# An antibody Fv against a helical surface of ribosomal protein bS20

The binder covered a surface formed by neighbouring helices and a short connecting loop of small ribosomal subunit protein bS20, from the PVC group of bacteria. Alanine and leucine side chains lay there beside a lysine and acidic residues.

Target sequence: MPHHQAQKKSLRQDAKRYERNRSAKSRVRTLEKKLRATLAKGDVEGARAQFKDVQKALDHAKSRKLLKAETVSRKKGQLAKHVNALAASSAQ

Starting Fv: VH: QVQLQQSGAELVRPGTSVKMSCKAAGYTFTNHFLGWIKQRPGHGLEWIGDIFIALGLINYNEKFKVKATLTADTSSVTAYMQLSSLTSEDSAIYYCTRKERMPIAYWGQGTLVTVSA VL: DIVMTQSPSSLAMSVGQKVTLSCKSSQSLLLEYKGRNLLAWYQQKPGQSPKMLVYFATKRASGVPDRFIGSGSGTDFTLTISSVQAEDLADYFCQQSHDLPFTFGAGTKLELK

Here is the predicted structure of the unmutated complex.
Amino acid sequence: MPHHQAQKKSLRQDAKRYERNRSAKSRVRTLEKKLRATLAKGDVEGARAQFKDVQKALDHAKSRKLLKAETVSRKKGQLAKHVNALAASSAQ
Amino acid sequence: QVQLQQSGAELVRPGTSVKMSCKAAGYTFTNHFLGWIKQRPGHGLEWIGDIFIALGLINYNEKFKVKATLTADTSSVTAYMQLSSLTSEDSAIYYCTRKERMPIAYWGQGTLVTVSA
Amino acid sequence: DIVMTQSPSSLAMSVGQKVTLSCKSSQSLLLEYKGRNLLAWYQQKPGQSPKMLVYFATKRASGVPDRFIGSGSGTDFTLTISSVQAEDLADYFCQQSHDLPFTFGAGTKLELK
């Protein structure tokens, strides 16, 4: 148990930061899962719209230093390839 | 016109594996979802999963992820499903299917699998 | 998983009667980007594979007679057969394609009196 006021304040601030970080990461995971489900349905238009939402959430997490730039770039590239492939196949 | 021709009935023993096929015609095989559905009396219809070859996507119902393996061969225009570690619960008719845009619009004739000791 | 509940489980009818089949989903089937309900109805005659009757809740598939009418939205859907014919003896299933895994109702068996 903290015996010092600075130590108590630090623990409270750490808990608040943890909750914000957990919420932001959870949003990325939720939006990615939704996009993958939309791709599996074959809904090109929904996938394009949801991909924009995933990109925004990934960029937000990157700007807050919750995800590394390499992680964000890899996730964006992978999802972009899937959306583009479905779109190209549907145009034929 | 779209055609899905499935392999014949199988009578197999518990603990073994079975691999069934679905030969496709009348469309661009690699550019559509080809799926599989299980039908048992008393348990209705269950979606197992699907494959989209051009995307390299295979989607499984989590319930079947260990039981079923979906593959395809573009040269023979044939999709396959292998069921492993067979039990009496696996006795069913299995349909291959294809979506039209989003709904399942095309069904093969079914493959009956009977698992009997 | 989205649970699909059909009622009744079976129904006996005479030729010419109006039949209404119910299908309820545990979650809304409305597609947020298109305003479509991702609900389909299938007919399965004895010894045959299922045949699509209705898609997007209300749209009749090609070659399906006008007597088959899909309606409903959100979580509550119906298939109406306005004047049942002898050839309509079959099992009827609803199916959602809104979320993976895709799920089906348990079916309604339509029998001839």
């Amino acid at each position: 148990m903290p015996h010092h006021q600075a130590q108590k304040k630090s623990l409270r601030q750490d808990a608040k930061r943890y909750e914000r970080n957990r919420s932001a990461k959870s949003r990325v995971r939720t939006l990615e899962k939704k996009l993958r489900a939309t791709l599996a349905k074959g809904d090109v238009e929904g996938a394009r719209a949801q991909f924009k939402d995933v990109q925004k959430a990934l960029d937000h997490a990157k700007s807050r230093k919750l995800l590394k730039a390499e992680t964000v770039s890899r996730k964006k590239g992978q999802l972009a390839k899937h959306v583009n492939a479905l779109a190209a196949s549907s145009a034929q | 016109q779209v055609q899905l021709q499935q392999s014949g009935a199988e009578l197999v023993r518990p603990g073994t594996s079975v691999k069934m096929s679905c030969k496709a015609a009348g469309y661009t095989f690699t550019n559509h979802f080809l799926g599989w559905i299980k039908q048992r009396p008393g348990h209705g219809l269950e979606w197992i999963g699907d494959i989209f070859i051009a995307l390299g996507l295979i989607n499984y119902n989590e319930k079947f992820k260990v039981k079923a393996t979906l593959t395809a061969d573009t040269s023979s225009v044939t999709a396959y499903m292998q069921l492993s570690s067979l039990t009496s619960e696996d006795s069913a008719i299995y349909y291959c299917t294809r979506k039209e845009r989003m709904p399942i619009a095309y069904w093969g004739q079914g493959t009956l699998v009977t698992v009997s000791a | 998983d989205i649970v699909m509940t059909q009622s009744p489980s079976s129904l006996a009818m005479s030729v010419g009667q109006k039949v209404t089949l119910s299908c309820k989903s545990s979650q809304s089937l409305l597609l947020e980007y298109k305003g479509r309900n991702l609900l389909a109805w299938y007919q399965q005659k004895p010894g045959q594979s299922p045949k699509m009757l209705v898609y997007f809740a209300t749209k009749r598939a090609s070659g399906v007679p006008d007597r088959f009418i899909g309606s409903g939205s959100g979580t509550d859907f119906t298939l109406t057969i306005s004047s049942v014919q002898a050839e309509d003896l079959a099992d009827y299933f609803c199916q959602q394609s809104h979320d993976l895994p895709f799920t089906f109702g348990a079916g309604t068996k339509l029998e001839l009196k």

All structures and changes in binding were predicted by computation, and none was checked by measurement. Numbering is sequential along each chain. Binder residues are marked HC (heavy chain) or LC (light chain), and unmarked residues belong to the target. Each variant was made from the current lead, initially the starting Fv.

## Contacts around Ala40 and the flanking helices

The first variant carried aspartate in place of LC Leu100, a CDR-L3 residue that rested against Ala40. It was predicted to engage the target less tightly than the current lead. No reliable pose emerged, but a carboxylate probably made a poor partner for an alanine methyl group.

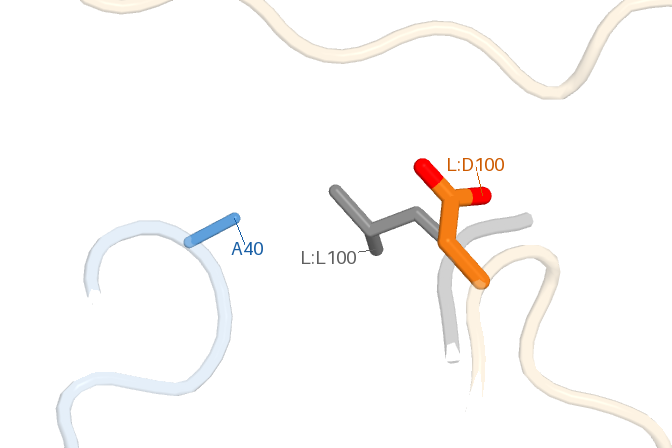
Aspartate in place of LC Leu100 near Ala40, with the old side chain gray, the new one orange and the target blue. The close-ups each come from a single predicted structure, whose polar contacts are dashed; a bond that most other predictions lack is treated as absent in the text.

Glutamine in place of LC Tyr33 removed a CDR-L1 ring lying over Gly46 and Ala49. This variant was expected to bind about as tightly as the current lead and was not kept. Glutamine only grazed those residues, a loss perhaps offset by new contacts from HC Asn31 to Ser89 and LC Leu31 to Asp43.

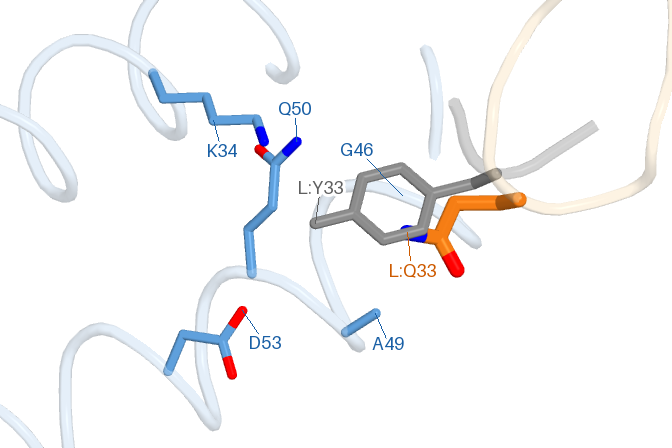
Glutamine in place of LC Tyr33, with target Gly46 and Ala49.

In CDR-H2, leucine in place of HC Phe52, which touched Leu86, accompanied glycine in place of HC Ala54, which had no steady contact. Predicted binding ended up worse. Without a dependable pose, lost aromatic surface and a looser loop were both plausible causes.

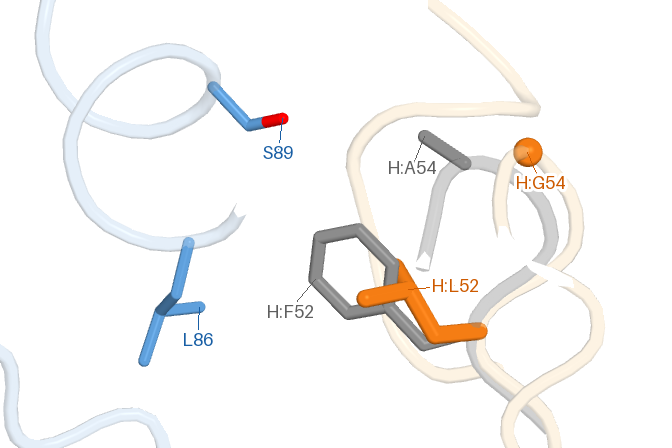
Leucine in place of HC Phe52 and glycine in place of HC Ala54, laid onto the earlier pose with target Leu86 and Ser89.

Serine in place of HC Asn31 and tyrosine in place of LC Phe102 altered side chains that met Ser89 and Lys41, respectively. The modelled binder engaged about as tightly as the current lead, which stayed unchanged. The serine made a backbone hydrogen bond to Ser89, possibly balancing the tyrosine's scant contact with Ala40 and Lys41.

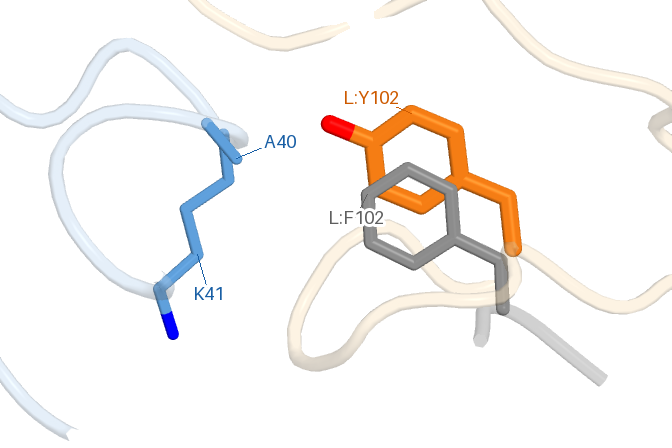
Tyrosine in place of LC Phe102, with target Ala40 and Lys41.

Leucine in place of HC Phe33, which covered Leu39 and Ala40 from CDR-H1, came with isoleucine in place of LC Leu31, which brushed Asp43. This variant was expected to bind more weakly. It could not be placed reliably, so the missing ring was only a possible explanation.

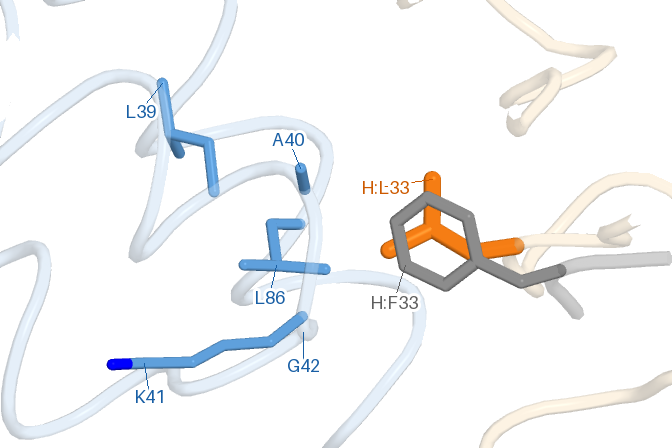
Leucine in place of HC Phe33, with target Leu39 and Ala40.

## The charged loop and the His82 helix

Lysine in place of HC Leu55, which touched Ala85, was paired with arginine in place of LC Tyr33, over Gly46 and Ala49. Computed binding ended up much as before, and neither edit was retained. The lysine lay along Lys81 and His82, while the arginine formed salt bridges with Asp43 and Glu45. Exposed ion pairs may have gained little over contact with water.

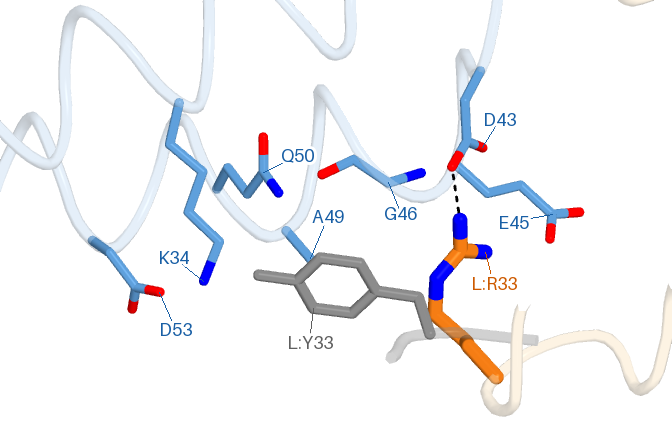
Arginine in place of LC Tyr33, with target Asp43, Glu45 and Gly46.

Glycine in place of HC Lys99, which hydrogen-bonded to the Ala40 backbone, accompanied tyrosine in place of LC His98, whose backbone bonded to Lys41. The binder was predicted to engage less tightly than the current lead. Its pose was uncertain, although glycine could not have supplied a side-chain hydrogen bond.

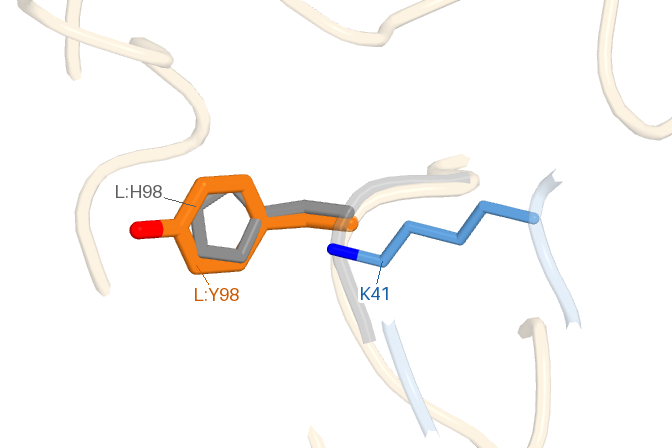
Tyrosine in place of LC His98, laid onto the earlier pose with target Lys41.

Asparagine in place of HC Leu57, which skimmed His82, came with histidine in place of LC Lys34, a salt-bridge partner of Glu45. The variant was expected to bind more tightly and became the current lead. The asparagine settled against His82, and the histidine hydrogen-bonded to Asp43 while still touching Glu45. CDR-H1 gained contacts with Ala85, Ser89 and Gln92, although LC Phe102 left Lys41. Broader coverage may have helped, but neither edit could be credited alone.

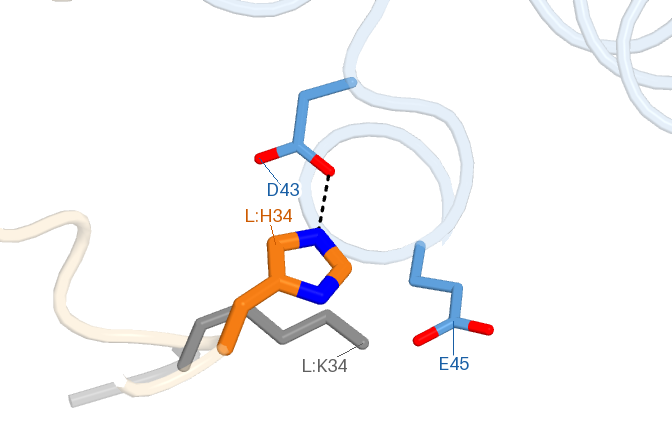
Histidine in place of LC Lys34, with target Asp43 and Glu45.

Serine in place of HC Leu55, now against Lys81 and His82, was combined with tyrosine in place of LC Leu31, which lightly touched Lys41 and Asp43. Modelled binding ended up far worse. No trustworthy pose was available to show why.

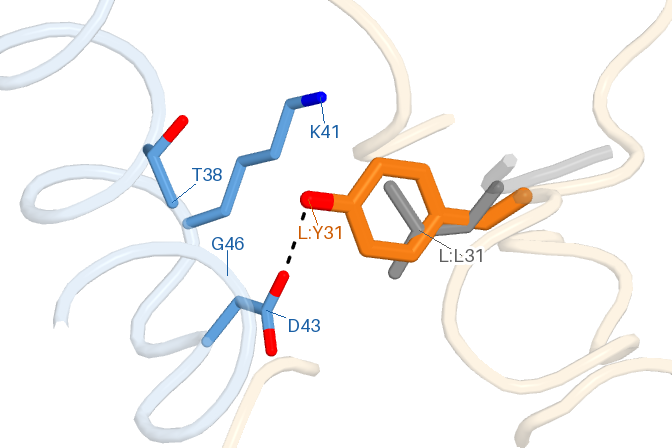
Tyrosine in place of LC Leu31, with target Lys41 and Asp43.

## The surface between Arg36 and His82

Tyrosine in place of HC Phe33 added a hydroxyl to the ring over Ala40. This binder was predicted to engage about as tightly as the current lead and was set aside. The ring covered Leu39 and Ala40 and hydrogen-bonded to His82, but HC Asn31 lost its packing against Ser89, perhaps cancelling the benefit.

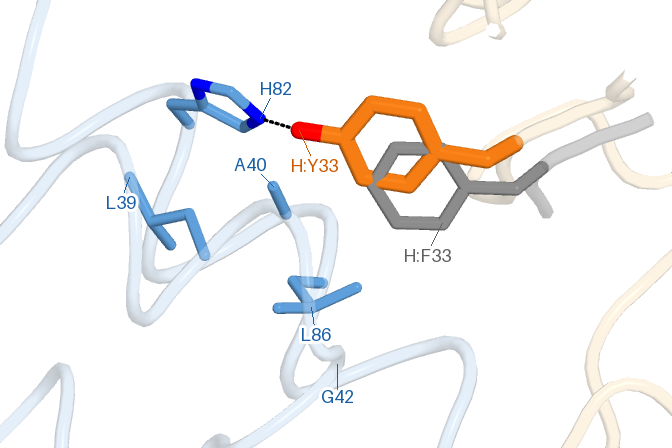
Tyrosine in place of HC Phe33, with target Leu39, Ala40 and His82.

Tyrosine in place of HC Phe33 then recurred with asparagine in place of LC His34, which contacted Asp43 and Glu45. Tighter binding was expected, and both edits entered the current lead. The new tyrosine again bonded to His82, whereas the asparagine made no steady contact. LC Tyr33 gained a hydrogen bond to Asp43, and HC Lys99 met Lys41. Since the HC edit alone had changed little, the gain apparently required the asparagine, which may have freed Asp43 for LC Tyr33.

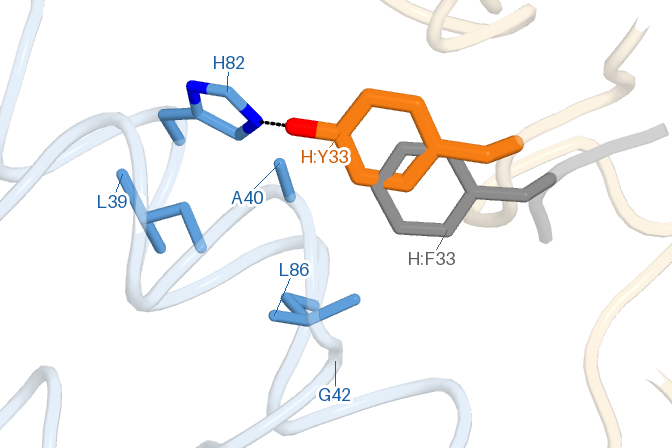
Tyrosine in place of HC Phe33 in the paired variant, with target Leu39, Ala40 and His82.

Methionine in place of HC Asn59 changed a CDR-H2 residue that scarcely reached Arg36 and Ala40. Predicted binding ended up better, and this variant became the current lead. Methionine lay against both residues, its flexible, nonpolar chain probably suiting the alanine and the hydrocarbon stem of the arginine. LC Leu100 meanwhile exchanged contact with Ala40 for Lys41.

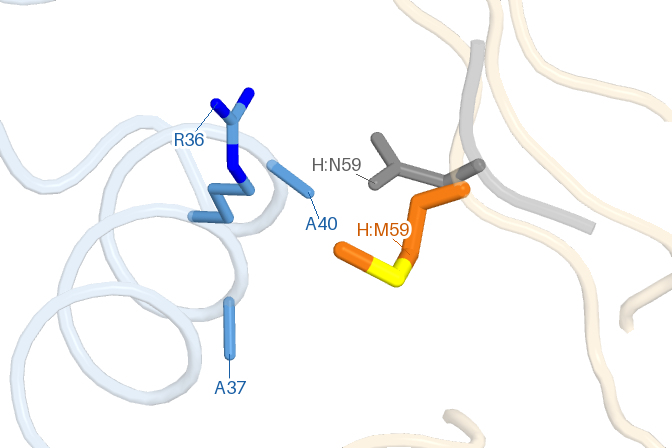
Methionine in place of HC Asn59, with target Arg36, Ala37 and Ala40.

## The Asp43 and His82 flanks

Serine in place of HC Leu55, against Lys81 and His82, accompanied arginine in place of HC Met102, which spanned Lys41, Gly42 and Asp43. The binder was predicted to engage far less tightly than the current lead. No reliable pose was obtained, leaving the arginine's role unclear.

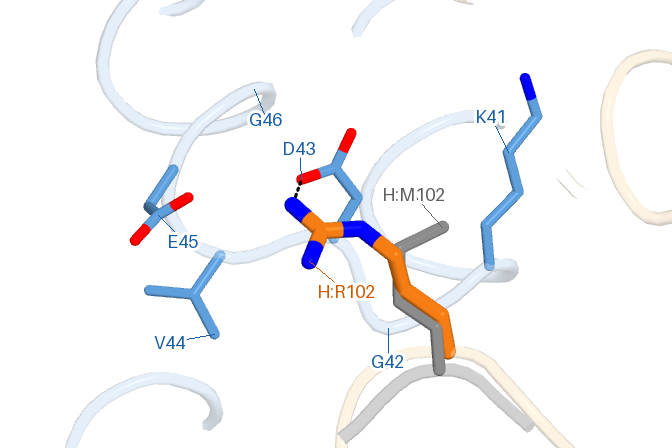
Arginine in place of HC Met102, with target Lys41, Gly42 and Asp43.

Methionine in place of HC Asn57, beside His82, came with arginine in place of LC Tyr33, now hydrogen-bonded to Asp43 and the Gly46 backbone. This variant was expected to bind far more weakly. Methionine still touched His82 and arginine formed a salt bridge with Asp43, but the Gly46 bond disappeared, as did some packing around Lys41 and Asp43. The ion pair may have been a poor substitute, though either edit could have been responsible.

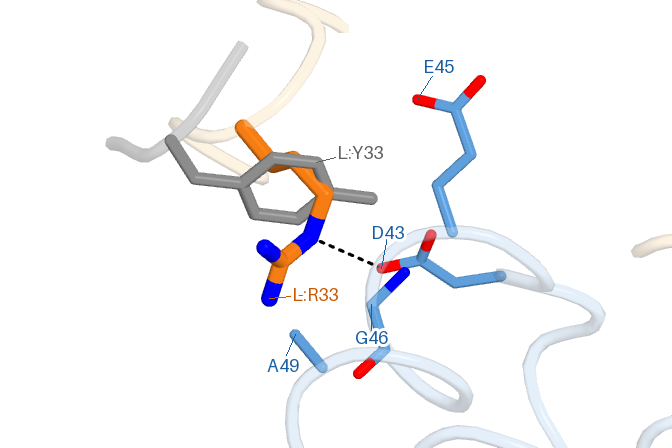
Arginine in place of LC Tyr33, with target Asp43, Glu45 and Gly46.

Serine in place of HC Leu55, the neighbour of Lys81 and His82, was next examined alone. Computed binding ended up far worse. Serine hardly reached His82, and HC Asn57 also lost contact with it. This edit could therefore have explained both earlier losses that included it. Lysine had been tolerated here in a paired variant, suggesting a need for hydrocarbon length.

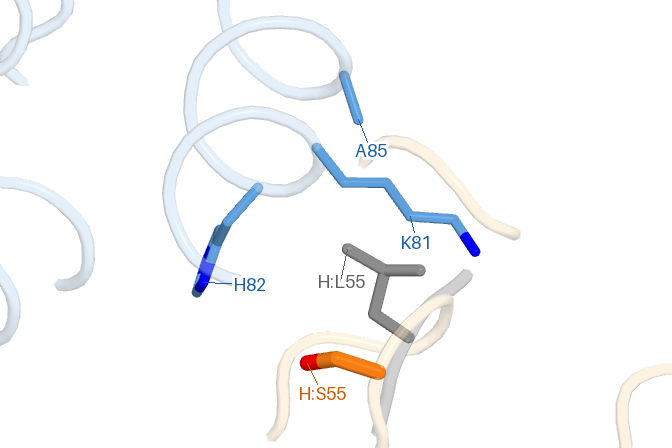
Serine in place of HC Leu55, with target Lys81, His82 and Ala85.

Asparagine in place of HC Thr28, which lacked steady contacts, accompanied proline in place of HC Arg101, which grazed Lys41 and Gly42. The modelled binder engaged far less tightly than the current lead. The asparagine made no steady contact and the proline reached Ser90, while HC Phe29 left Gln92 and LC Leu100 left Lys41. Proline may have distorted CDR-H3, but its effect was not isolated.

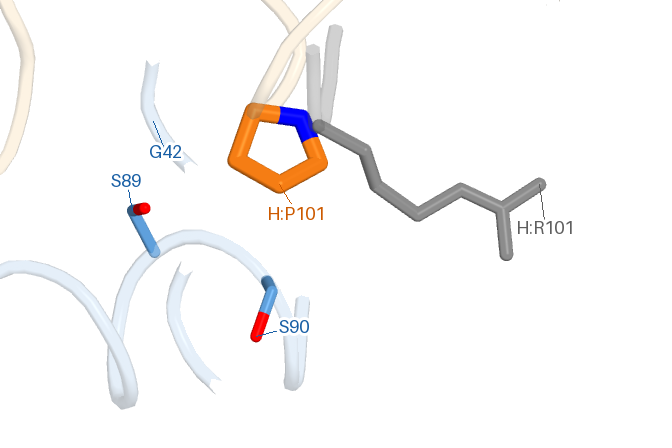
Proline in place of HC Arg101, with target Gly42, Ser89 and Ser90.

Methionine in place of HC Asn57, against His82, was paired with aspartate in place of LC His98, whose backbone bonded to Lys41. Far weaker binding was expected. That bond survived and methionine touched Gln78 and His82, while LC Leu38 replaced LC Leu100 against Lys41. These contacts did not explain so large a loss.

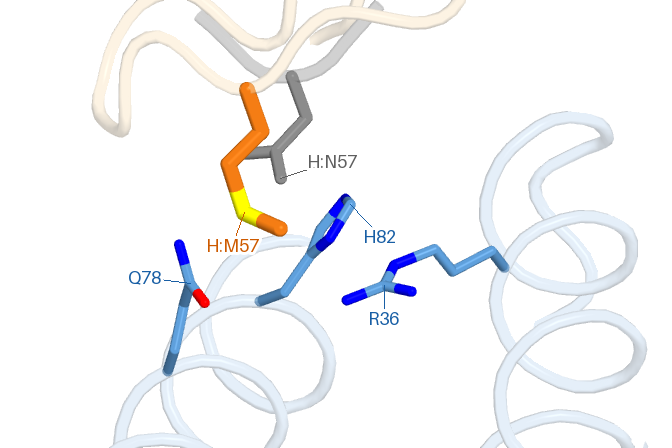
Methionine in place of HC Asn57, with target Arg36, Gln78 and His82.

Tyrosine in place of LC Leu31 enlarged a side chain that just reached Asp43. Predicted binding ended up worse. The new ring lay against Asp43 and hydrogen-bonded to it, but LC Tyr33 lost its contacts with Asp43 and Glu45, suggesting that the two tyrosines competed.

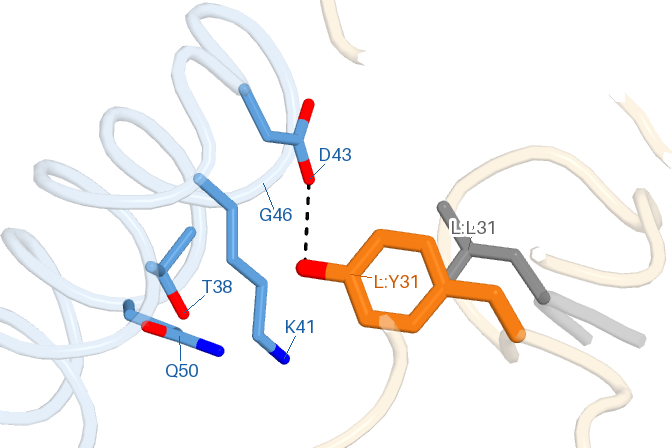
Tyrosine in place of LC Leu31, with target Lys41, Asp43 and Gly46.

## The interface as a whole

The best design carried tyrosine in place of HC Phe33, asparagine in place of HC Leu57, methionine in place of HC Asn59 and asparagine in place of LC Lys34. It was predicted to bind far better than the starting Fv, with moderate confidence in the modelled interface.

Final Fv: VH: QVQLQQSGAELVRPGTSVKMSCKAAGYTFTNHYLGWIKQRPGHGLEWIGDIFIALGNIMYNEKFKVKATLTADTSSVTAYMQLSSLTSEDSAIYYCTRKERMPIAYWGQGTLVTVSA VL: DIVMTQSPSSLAMSVGQKVTLSCKSSQSLLLEYNGRNLLAWYQQKPGQSPKMLVYFATKRASGVPDRFIGSGSGTDFTLTISSVQAEDLADYFCQQSHDLPFTFGAGTKLELK

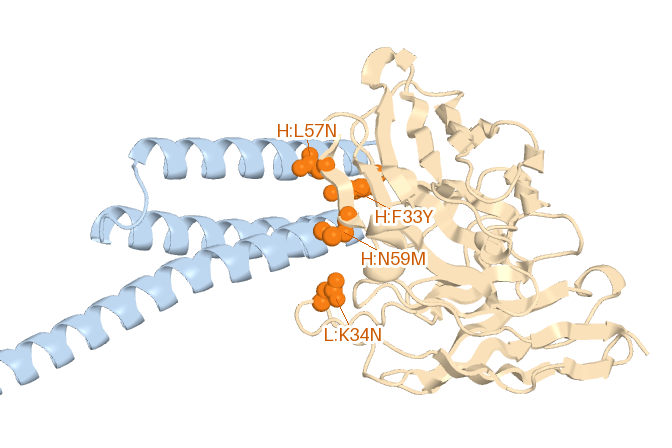
The final complex, with the target pale blue, the binder pale orange and side chains that differ from the start as orange spheres.

From Arg36 to Lys41, the predictions favored largely nonpolar coverage: an aromatic ring at HC 33, methionine at HC 59 and leucine at LC 100, with HC Lys99 bonding to the Ala40 backbone. On the His82 helix, they favored a long side chain at HC 55 and, on evidence from paired edits only, phenylalanine at HC 52 and asparagine at HC 57. Around Asp43, the preferred arrangement combined HC Met102, a hydrogen-bonding LC Tyr33 and a small, neutral LC Asn34. The predictions argued against serine at HC 55, aspartate at LC 100 and a second tyrosine at LC 31, and variants that added salt bridges to the acidic patch showed no computed advantage.